Designing a minibinder against ribosomal protein bS18

The target was bS18, a protein of the small subunit of the bacterial ribosome.

Target sequence: MEEKSNRSARDFRRGRPRRSRRKVCIFCAEHVDHVDYKDLNRLSKLISENGKILPRRMTGTCAGHQRHVTTAIKRARQVALLPYTDA

The starting minibinder, 63 residues long: PPSREEELARRRGVIESPAEAREVLRVVERRIREAERAARPRPAIIRHFKRTRGLLEEYLRQQ

Computed backbone of the complex, before any changes:
Amino acid sequence: MEEKSNRSARDFRRGRPRRSRRKVCIFCAEHVDHVDYKDLNRLSKLISENGKILPRRMTGTCAGHQRHVTTAIKRARQVALLPYTDA
Amino acid sequence: PPSREEELARRRGVIESPAEAREVLRVVERRIREAERAARPRPAIIRHFKRTRGLLEEYLRQQ
Repeated sequence: MEEKSNRSARDFRRGRPRRSRRKVCIFCAEHVDHVDYKDLNRLSKLISENGKILPRRMTGTCAGHQRHVTTAIKRARQVALLPYTDA
Repeated sequence: PPSREEELARRRGVIESPAEAREVLRVVERRIREAERAARPRPAIIRHFKRTRGLLEEYLRQQ
């Protein structure tokens, strides 16, 4: 129920601890509509040292862009630009 | 380990043109140079990208 919650606008400062203030999505800030699987500098920052895709809470990526990030990383793995996680 | 044929087949699902393959190859060549110039070169990463370069070059020859 997305009821209008003008009451939750508690007004002051602490913002909304409800969802742990997350970082700004860099793709939204740059107005990027696509995540290019060839942009390894960017993708490298979105995977862990083990090659696992980092969750949104760690990168600040919004839900829409996270889906693009996941697709781009999987494509980069398929063309061998990024390694798969080692065992 | 996958064979070269298996690795080439995986690329057909992503790379759709010779122009795209050349863009990817340029990225790979840049990464090799960066890895070789790093203060602590990592041989496994360099080997990985050199293998990728070879597969892309073969893909381009088949075009």

The site joined two stretches of the target. One was of mixed character, with Tyr37, Lys38, Leu40 and Asn41. The other ran from a helix bearing Arg75, Gln78 and Val79 into a largely hydrophobic loop, Ala80 to Tyr84. The binder's first helix lay against the target's Val79, its second along the mixed stretch, and its third beside the loop. Every structure and effect described here came from computational prediction, with nothing measured in the laboratory. Each variant was built on and compared with the baseline, the best design up to that point.

1. With E23K/R30M/R31H, predicted binding was essentially unchanged, and the starting design remained the baseline. On binder helix 2, Lys23 still touched the target's Lys38 but lost the salt bridge, which the binder's Glu20 took over. His31 kept the contact with target Leu40 without the hydrogen bond to Asn41, and Met30 had no stable partner. New salt bridges, including one from binder Arg42 to target Asp86, may have offset the losses.

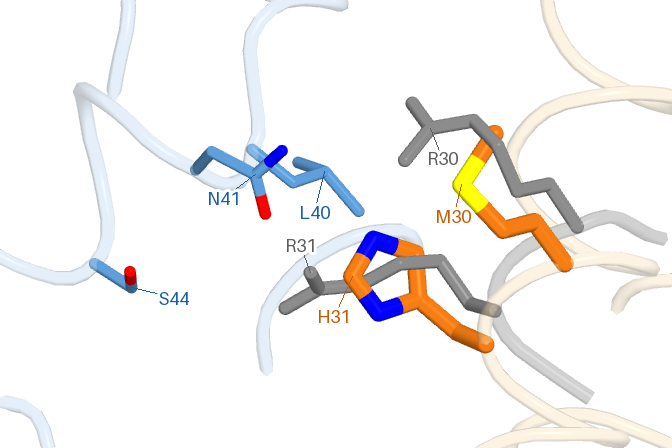
R31H and R30M near target Leu40, Asn41 and Ser44, with old side chains gray, new ones orange and target residues blue. In every panel, a dashed line is a polar contact in that particular model; the text goes by what most predictions agree on, which may be fewer bonds.

2. R31K/H48F/G54S was predicted to boost binding greatly and became the baseline. On binder helix 3, His48 had touched target Ala80 and Pro83 and hydrogen-bonded to the Ala80 backbone. Phe48 gave up that bond but covered Ala80, Leu81, Leu82 and Pro83. Lys31 preserved the arginine's contacts and Ser54 made no lasting ones, so the nonpolar ring on a nonpolar loop was the likeliest cause, though it was not tested alone.

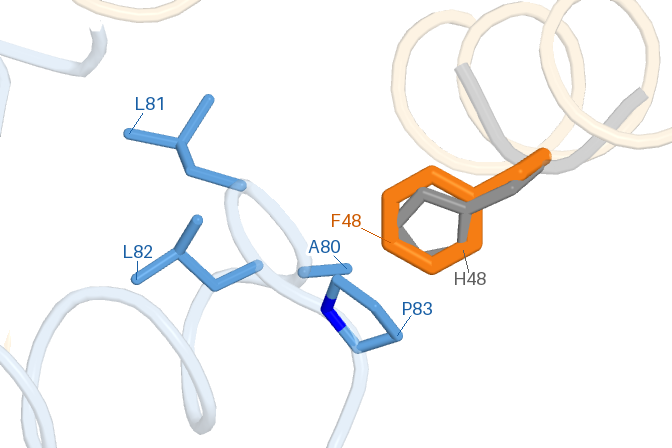
H48F beside target Ala80, Leu81, Leu82 and Pro83.

3. Predicted affinity was much lower for V27I/V28F, which was discarded. Binder residue 27 moved from target Leu40 to Lys38 and Leu81. Val28 had only grazed the target's Leu81, whereas Phe28 pressed against both it and Ala80. The binder's Phe48 lost Leu81 and its Arg11 lost a hydrogen bond to the target's Val79 backbone, suggesting that the added ring crowded an occupied surface.

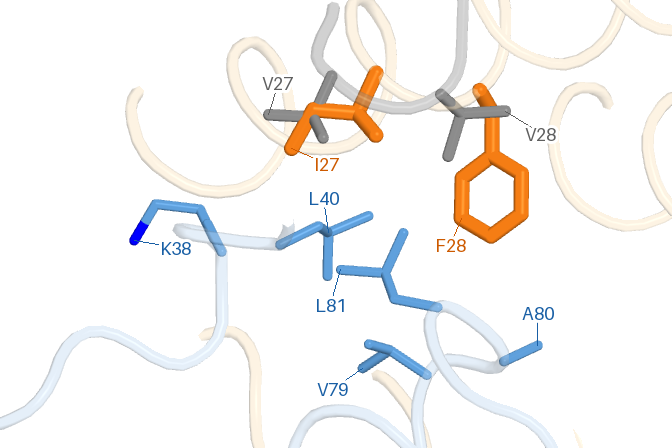
V27I and V28F with target Lys38, Leu40, Ala80 and Leu81.

4. R11K/V27W/F48L was predicted to destabilize the complex severely and was dropped. The original residues, one on each binder helix, had contacted the target's Val79, Leu40 and hydrophobic loop, respectively. The variant could not be placed reliably, so no particular contact could be blamed.

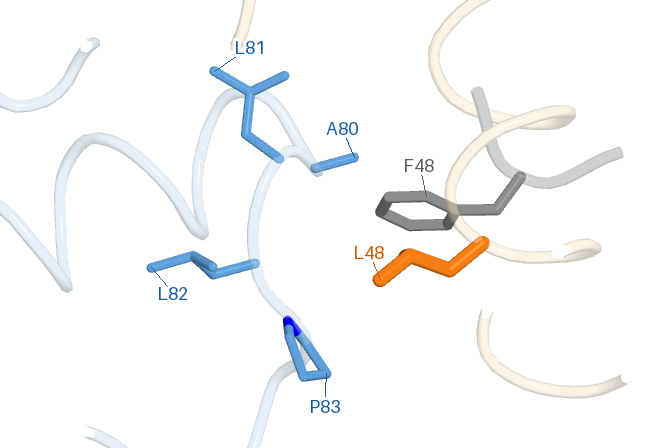
F48L with the target loop from Ala80 to Pro83.

5. The double reversion F48H/S54G was expected to reduce affinity sharply, so Phe48 and Ser54 stayed. His48 recovered its hydrogen bond to the target backbone but touched only Ala80. With binder position 54 still lacking a steady partner, the comparison suggested that broad coverage of the loop was worth more than that polar bond.

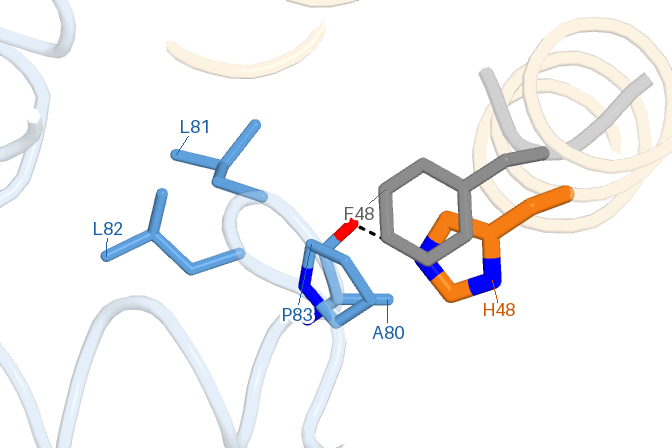
F48H beside target Ala80, Leu81, Leu82 and Pro83.

6. R11F/V27Y left predicted binding about the same and was not kept. Tyr27 retained target Leu40 and hydrogen-bonded to Ser44, while Phe11 lost the arginine's bond to target Val79 and only brushed the surface. The binder shifted, gaining polar contacts with the target's Lys38 and Asn41 but losing packing on Arg75, Gln78 and Val79. The gains and losses apparently cancelled.

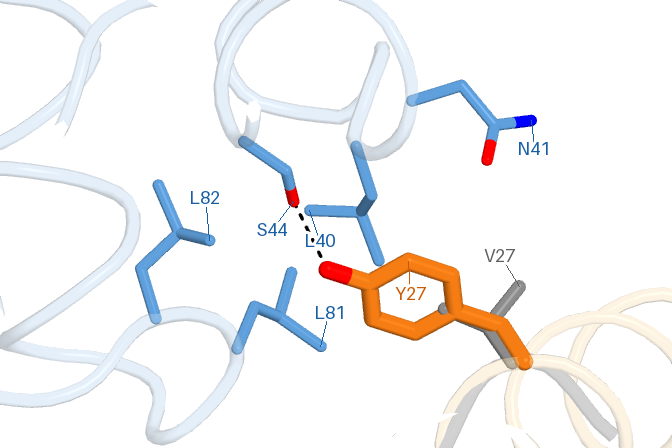
V27Y near target Leu40, Asn41 and Ser44, with the old binder superposed on the new pose.

7. Predicted affinity was higher with R11H/V27I, and both substitutions were carried forward. His11 lay against target Val79 without the backbone hydrogen bond, and Ile27, one carbon larger than valine, reached target Lys38 as well as Leu40. The binder's Arg10 picked up target Gln78, while its Glu23 lost the salt bridge to Lys38. Added packing may have outweighed the polar losses. The result also pointed to Phe28 as the more likely problem in variant 3.

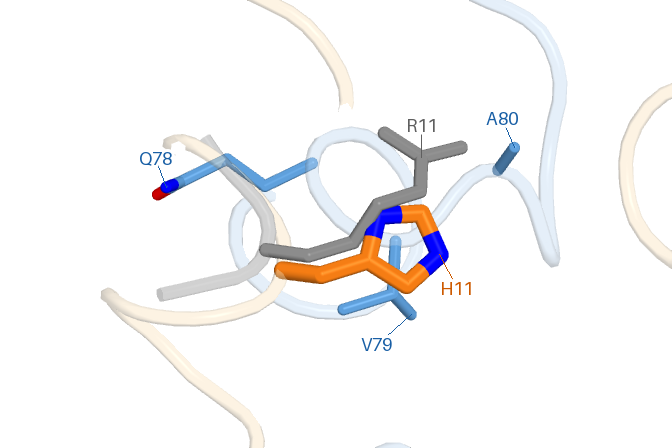
R11H near target Gln78, Val79 and Ala80.

8. E23W/F48V/T52I was predicted to diminish binding greatly, and the baseline stood. No dependable pose emerged to explain this. In the baseline, however, Glu23 touched target Lys38, Phe48 covered the loop, and Thr52 hydrogen-bonded to the target's Ala80 backbone, which an isoleucine side chain cannot do.

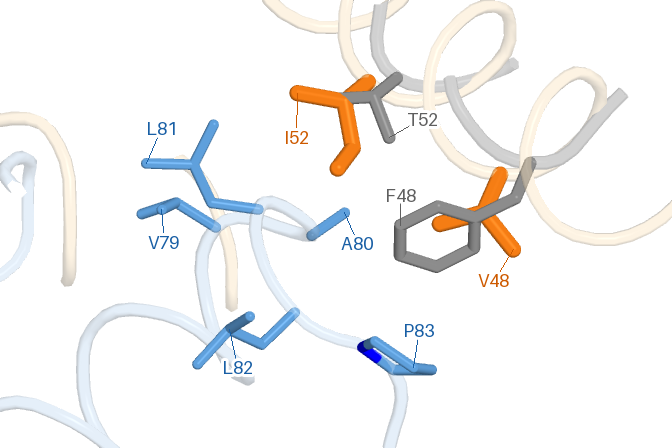
F48V and T52I laid onto the baseline pose, beside target Val79 to Pro83.

9. Predicted binding was strongly reduced by S17D/K31E/F48V, which was set aside. The binder adopted a different pose, with Glu31 leaving target Leu40 for a salt bridge to Lys38 and a hydrogen bond to Tyr37. Val48 held target Ala80 and Leu81 but not Leu82 or Pro83, and Asp17, in a binder loop, had no regular partner. The new polar pairs seemingly could not replace the lost hydrophobic packing.

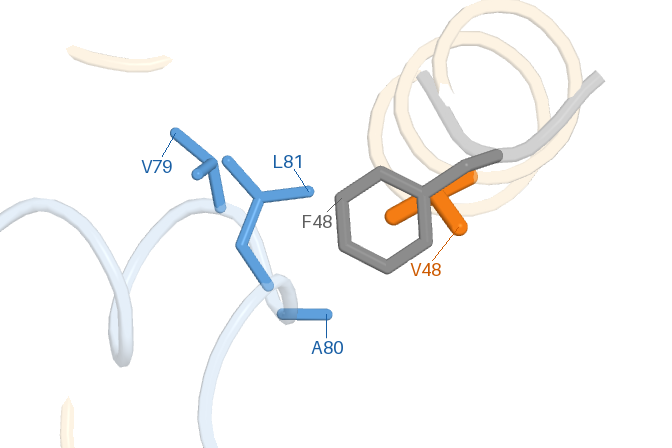
F48V near target Val79, Ala80 and Leu81, with the old binder superposed on the new pose.

10. I15L/K31R made no appreciable difference to predicted affinity and was not adopted. Leu15, in the loop after binder helix 1, met target Val79 as isoleucine had. Arg31 kept target Leu40 and added a hydrogen bond to Asn41, which Lys31 no longer made in this baseline. Such a bond may be worth little where water competes for it.

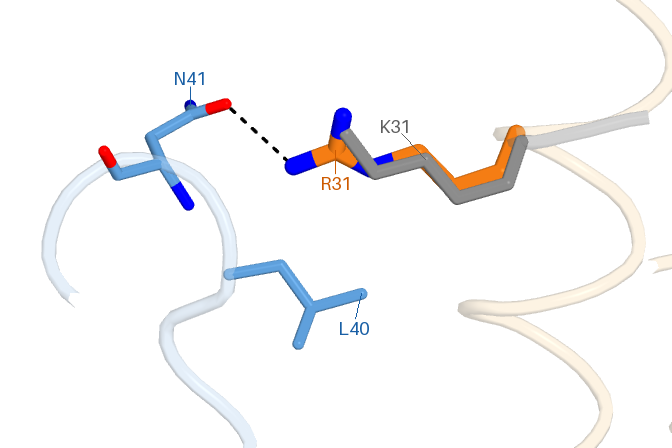
K31R beside target Leu40 and Asn41.

11. K31V/F48M was expected to reduce affinity substantially and was rejected. Val31 scarcely reached target Leu40, where the longer lysine had rested, and Met48 made only a glancing contact with target Ala80. Both replacements were hydrophobic, so reach and shape probably mattered too.

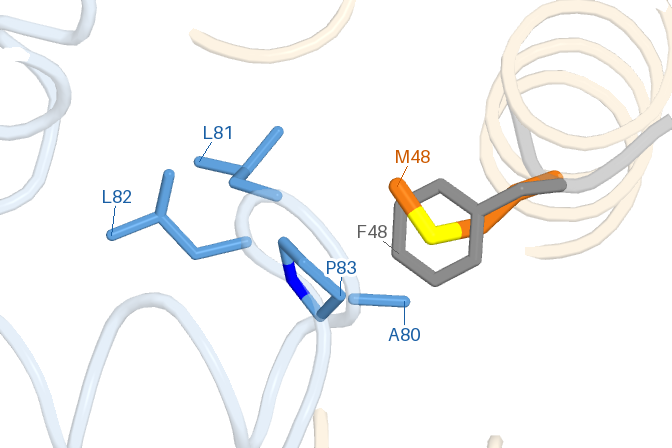
F48M with the target loop from Ala80 to Pro83.

12. For P2R/F48V, predicted affinity was far lower, and the baseline was retained. Binder position 2 formed no persistent contact as either residue, while Val48 lost the target loop except for a light touch on Ala80. This came close to a clean test of position 48 and implied that valine was too small to replace the ring.

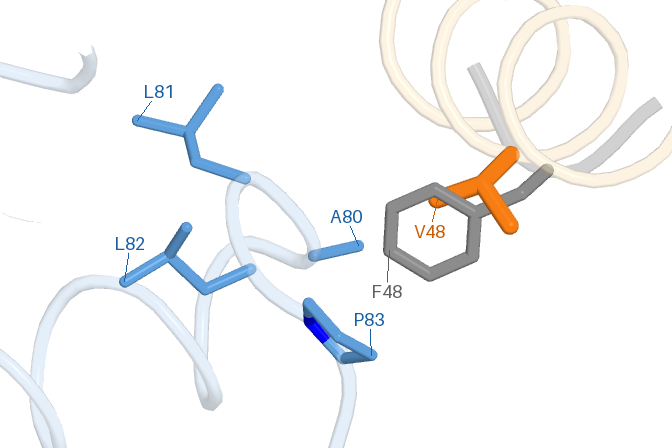
F48V beside target Ala80, Leu81, Leu82 and Pro83.

13. I15F/I27E/F48W was predicted to destabilize the complex markedly and went no further. Trp48 touched target Ala80 and Pro83 but missed the two leucines between them. Glu27 kept target Leu40 but lost Lys38 despite their opposite charges, and Phe15 left target Val79 to graze Tyr37. The larger rings may have fitted less well, although the three effects could not be separated.

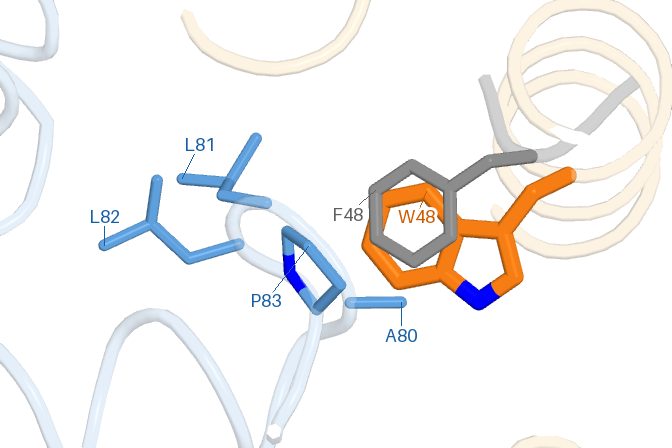
F48W with the target loop from Ala80 to Pro83.

14. R10W/H11F was expected to enhance affinity and became the baseline. On binder helix 1, Trp10 kept target Gln78 and extended to Tyr84, while Phe11 added target Gln78 to the existing Val79 contact. Together the rings plausibly buried more surface. Phe11 had hardly engaged in the shifted pose of variant 6, so its value seemed to depend on the accompanying residues.

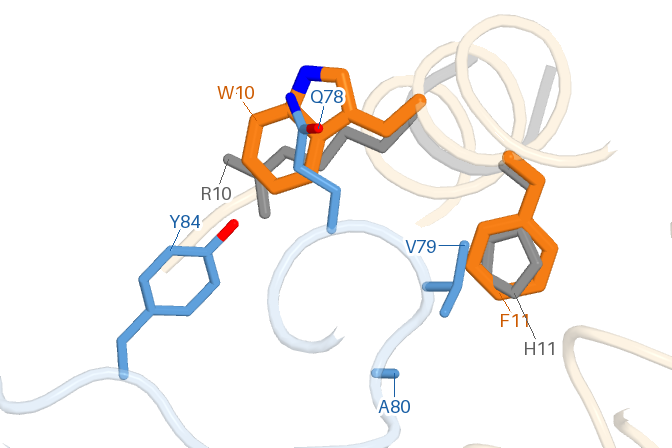
R10W and H11F near target Gln78, Val79, Ala80 and Tyr84.

15. Predicted binding was greatly reduced with I15V/E20K, and neither substitution was kept. The shorter Val15 lost target Val79, and Lys20 lost the glutamate's hydrogen bond to target Tyr37. The binder slid, pulling its Trp10 off target Tyr84 and its Phe11 off Gln78 and Val79, though it gained contacts with Lys38. One or both original residues probably helped hold helix 1 in register.

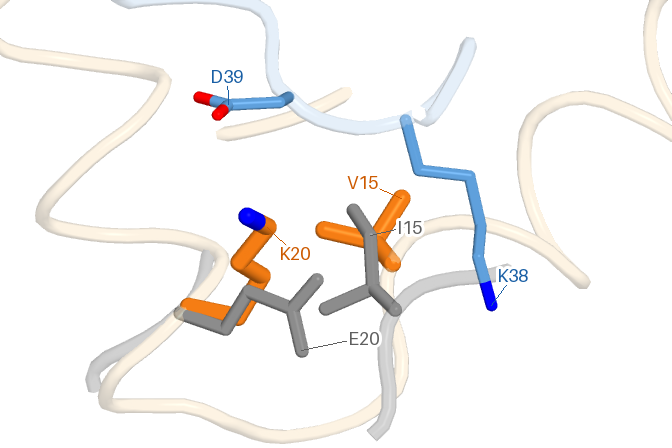
E20K and I15V with target Lys38 and Asp39, the old binder superposed on the new pose.

16. I15R/I27M/F48W gave much lower predicted affinity and was discarded. It altered three hydrophobic contacts at once, facing the target's Val79, its Lys38 and Leu40, and its loop. The placement was too uncertain to interpret, although the outcome matched that of the other Trp48 variant.

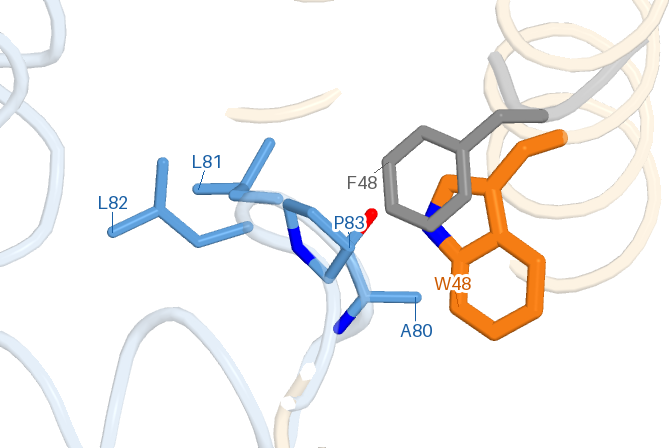
F48W laid onto the baseline pose, beside target Ala80 to Pro83.

17. E23R/V24L/A39P was predicted to diminish binding sharply and was not carried forward. Val24 had nestled among target Tyr37, Lys38 and Leu81, whereas Leu24 met Leu40 instead. Arg23 only skimmed the like-charged target Lys38, and Pro39, in a binder loop, had no consistent contact. The pose moved, and the binder's Trp10 and Phe11 both lost target Gln78. Extra bulk, charge repulsion or a stiffer loop could each have contributed.

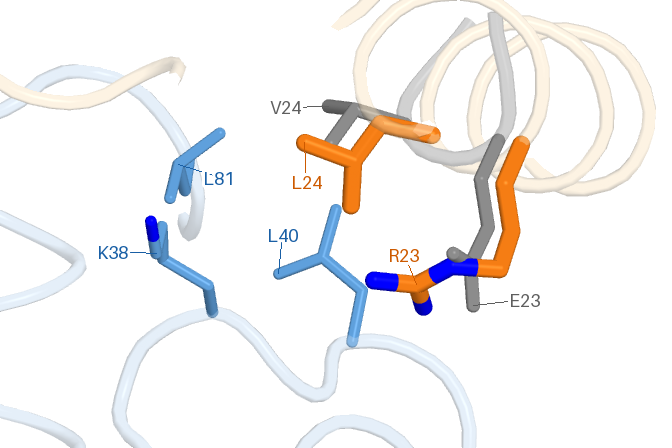
V24L and E23R near target Lys38, Leu40 and Leu81, with the old binder superposed on the new pose.

The best design was variant 14, carrying R10W/R11F/V27I/R31K/H48F/G54S relative to the start. Its interface was confidently modelled, and its predicted affinity was far higher than that of the starting design.

Final sequence: PPSREEELAWFRGVIESPAEAREVLRIVERKIREAERAARPRPAIIRFFKRTRSLLEEYLRQQ

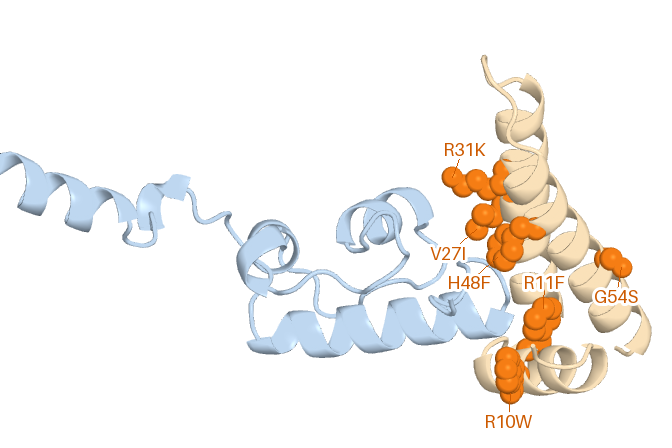
The final complex, with the target pale blue, the binder pale orange and side chains that differ from the start as orange spheres.

The predictions favored a mainly hydrophobic binder face with closely matched side-chain sizes. The clearest preference was for phenylalanine at binder position 48, spanning target Ala80 to Pro83. Every variant replacing it with histidine, leucine, valine, methionine or tryptophan fared far worse, although each also carried other substitutions. On helix 1, the favored pair was Trp10 and Phe11, over target Gln78, Val79 and Tyr84, supported by the binder's Val14 and by isoleucine or leucine at 15. On helix 2, the predictions favored a compact Val24, Ile27 across target Lys38 and Leu40, and a long lysine or arginine at 31 to reach Leu40. The binder's Glu20 and Thr52 retained hydrogen bonds to the target's Tyr37 and Ala80 backbone, respectively.

The changes to avoid, all inferred from combined substitutions, were extra bulk at binder positions 24 and 28, a short, aromatic or charged residue at 15, charge reversal at 20, and acidic residues at 27 or 31. New polar contacts brought no predicted gain when they came at the expense of hydrophobic packing.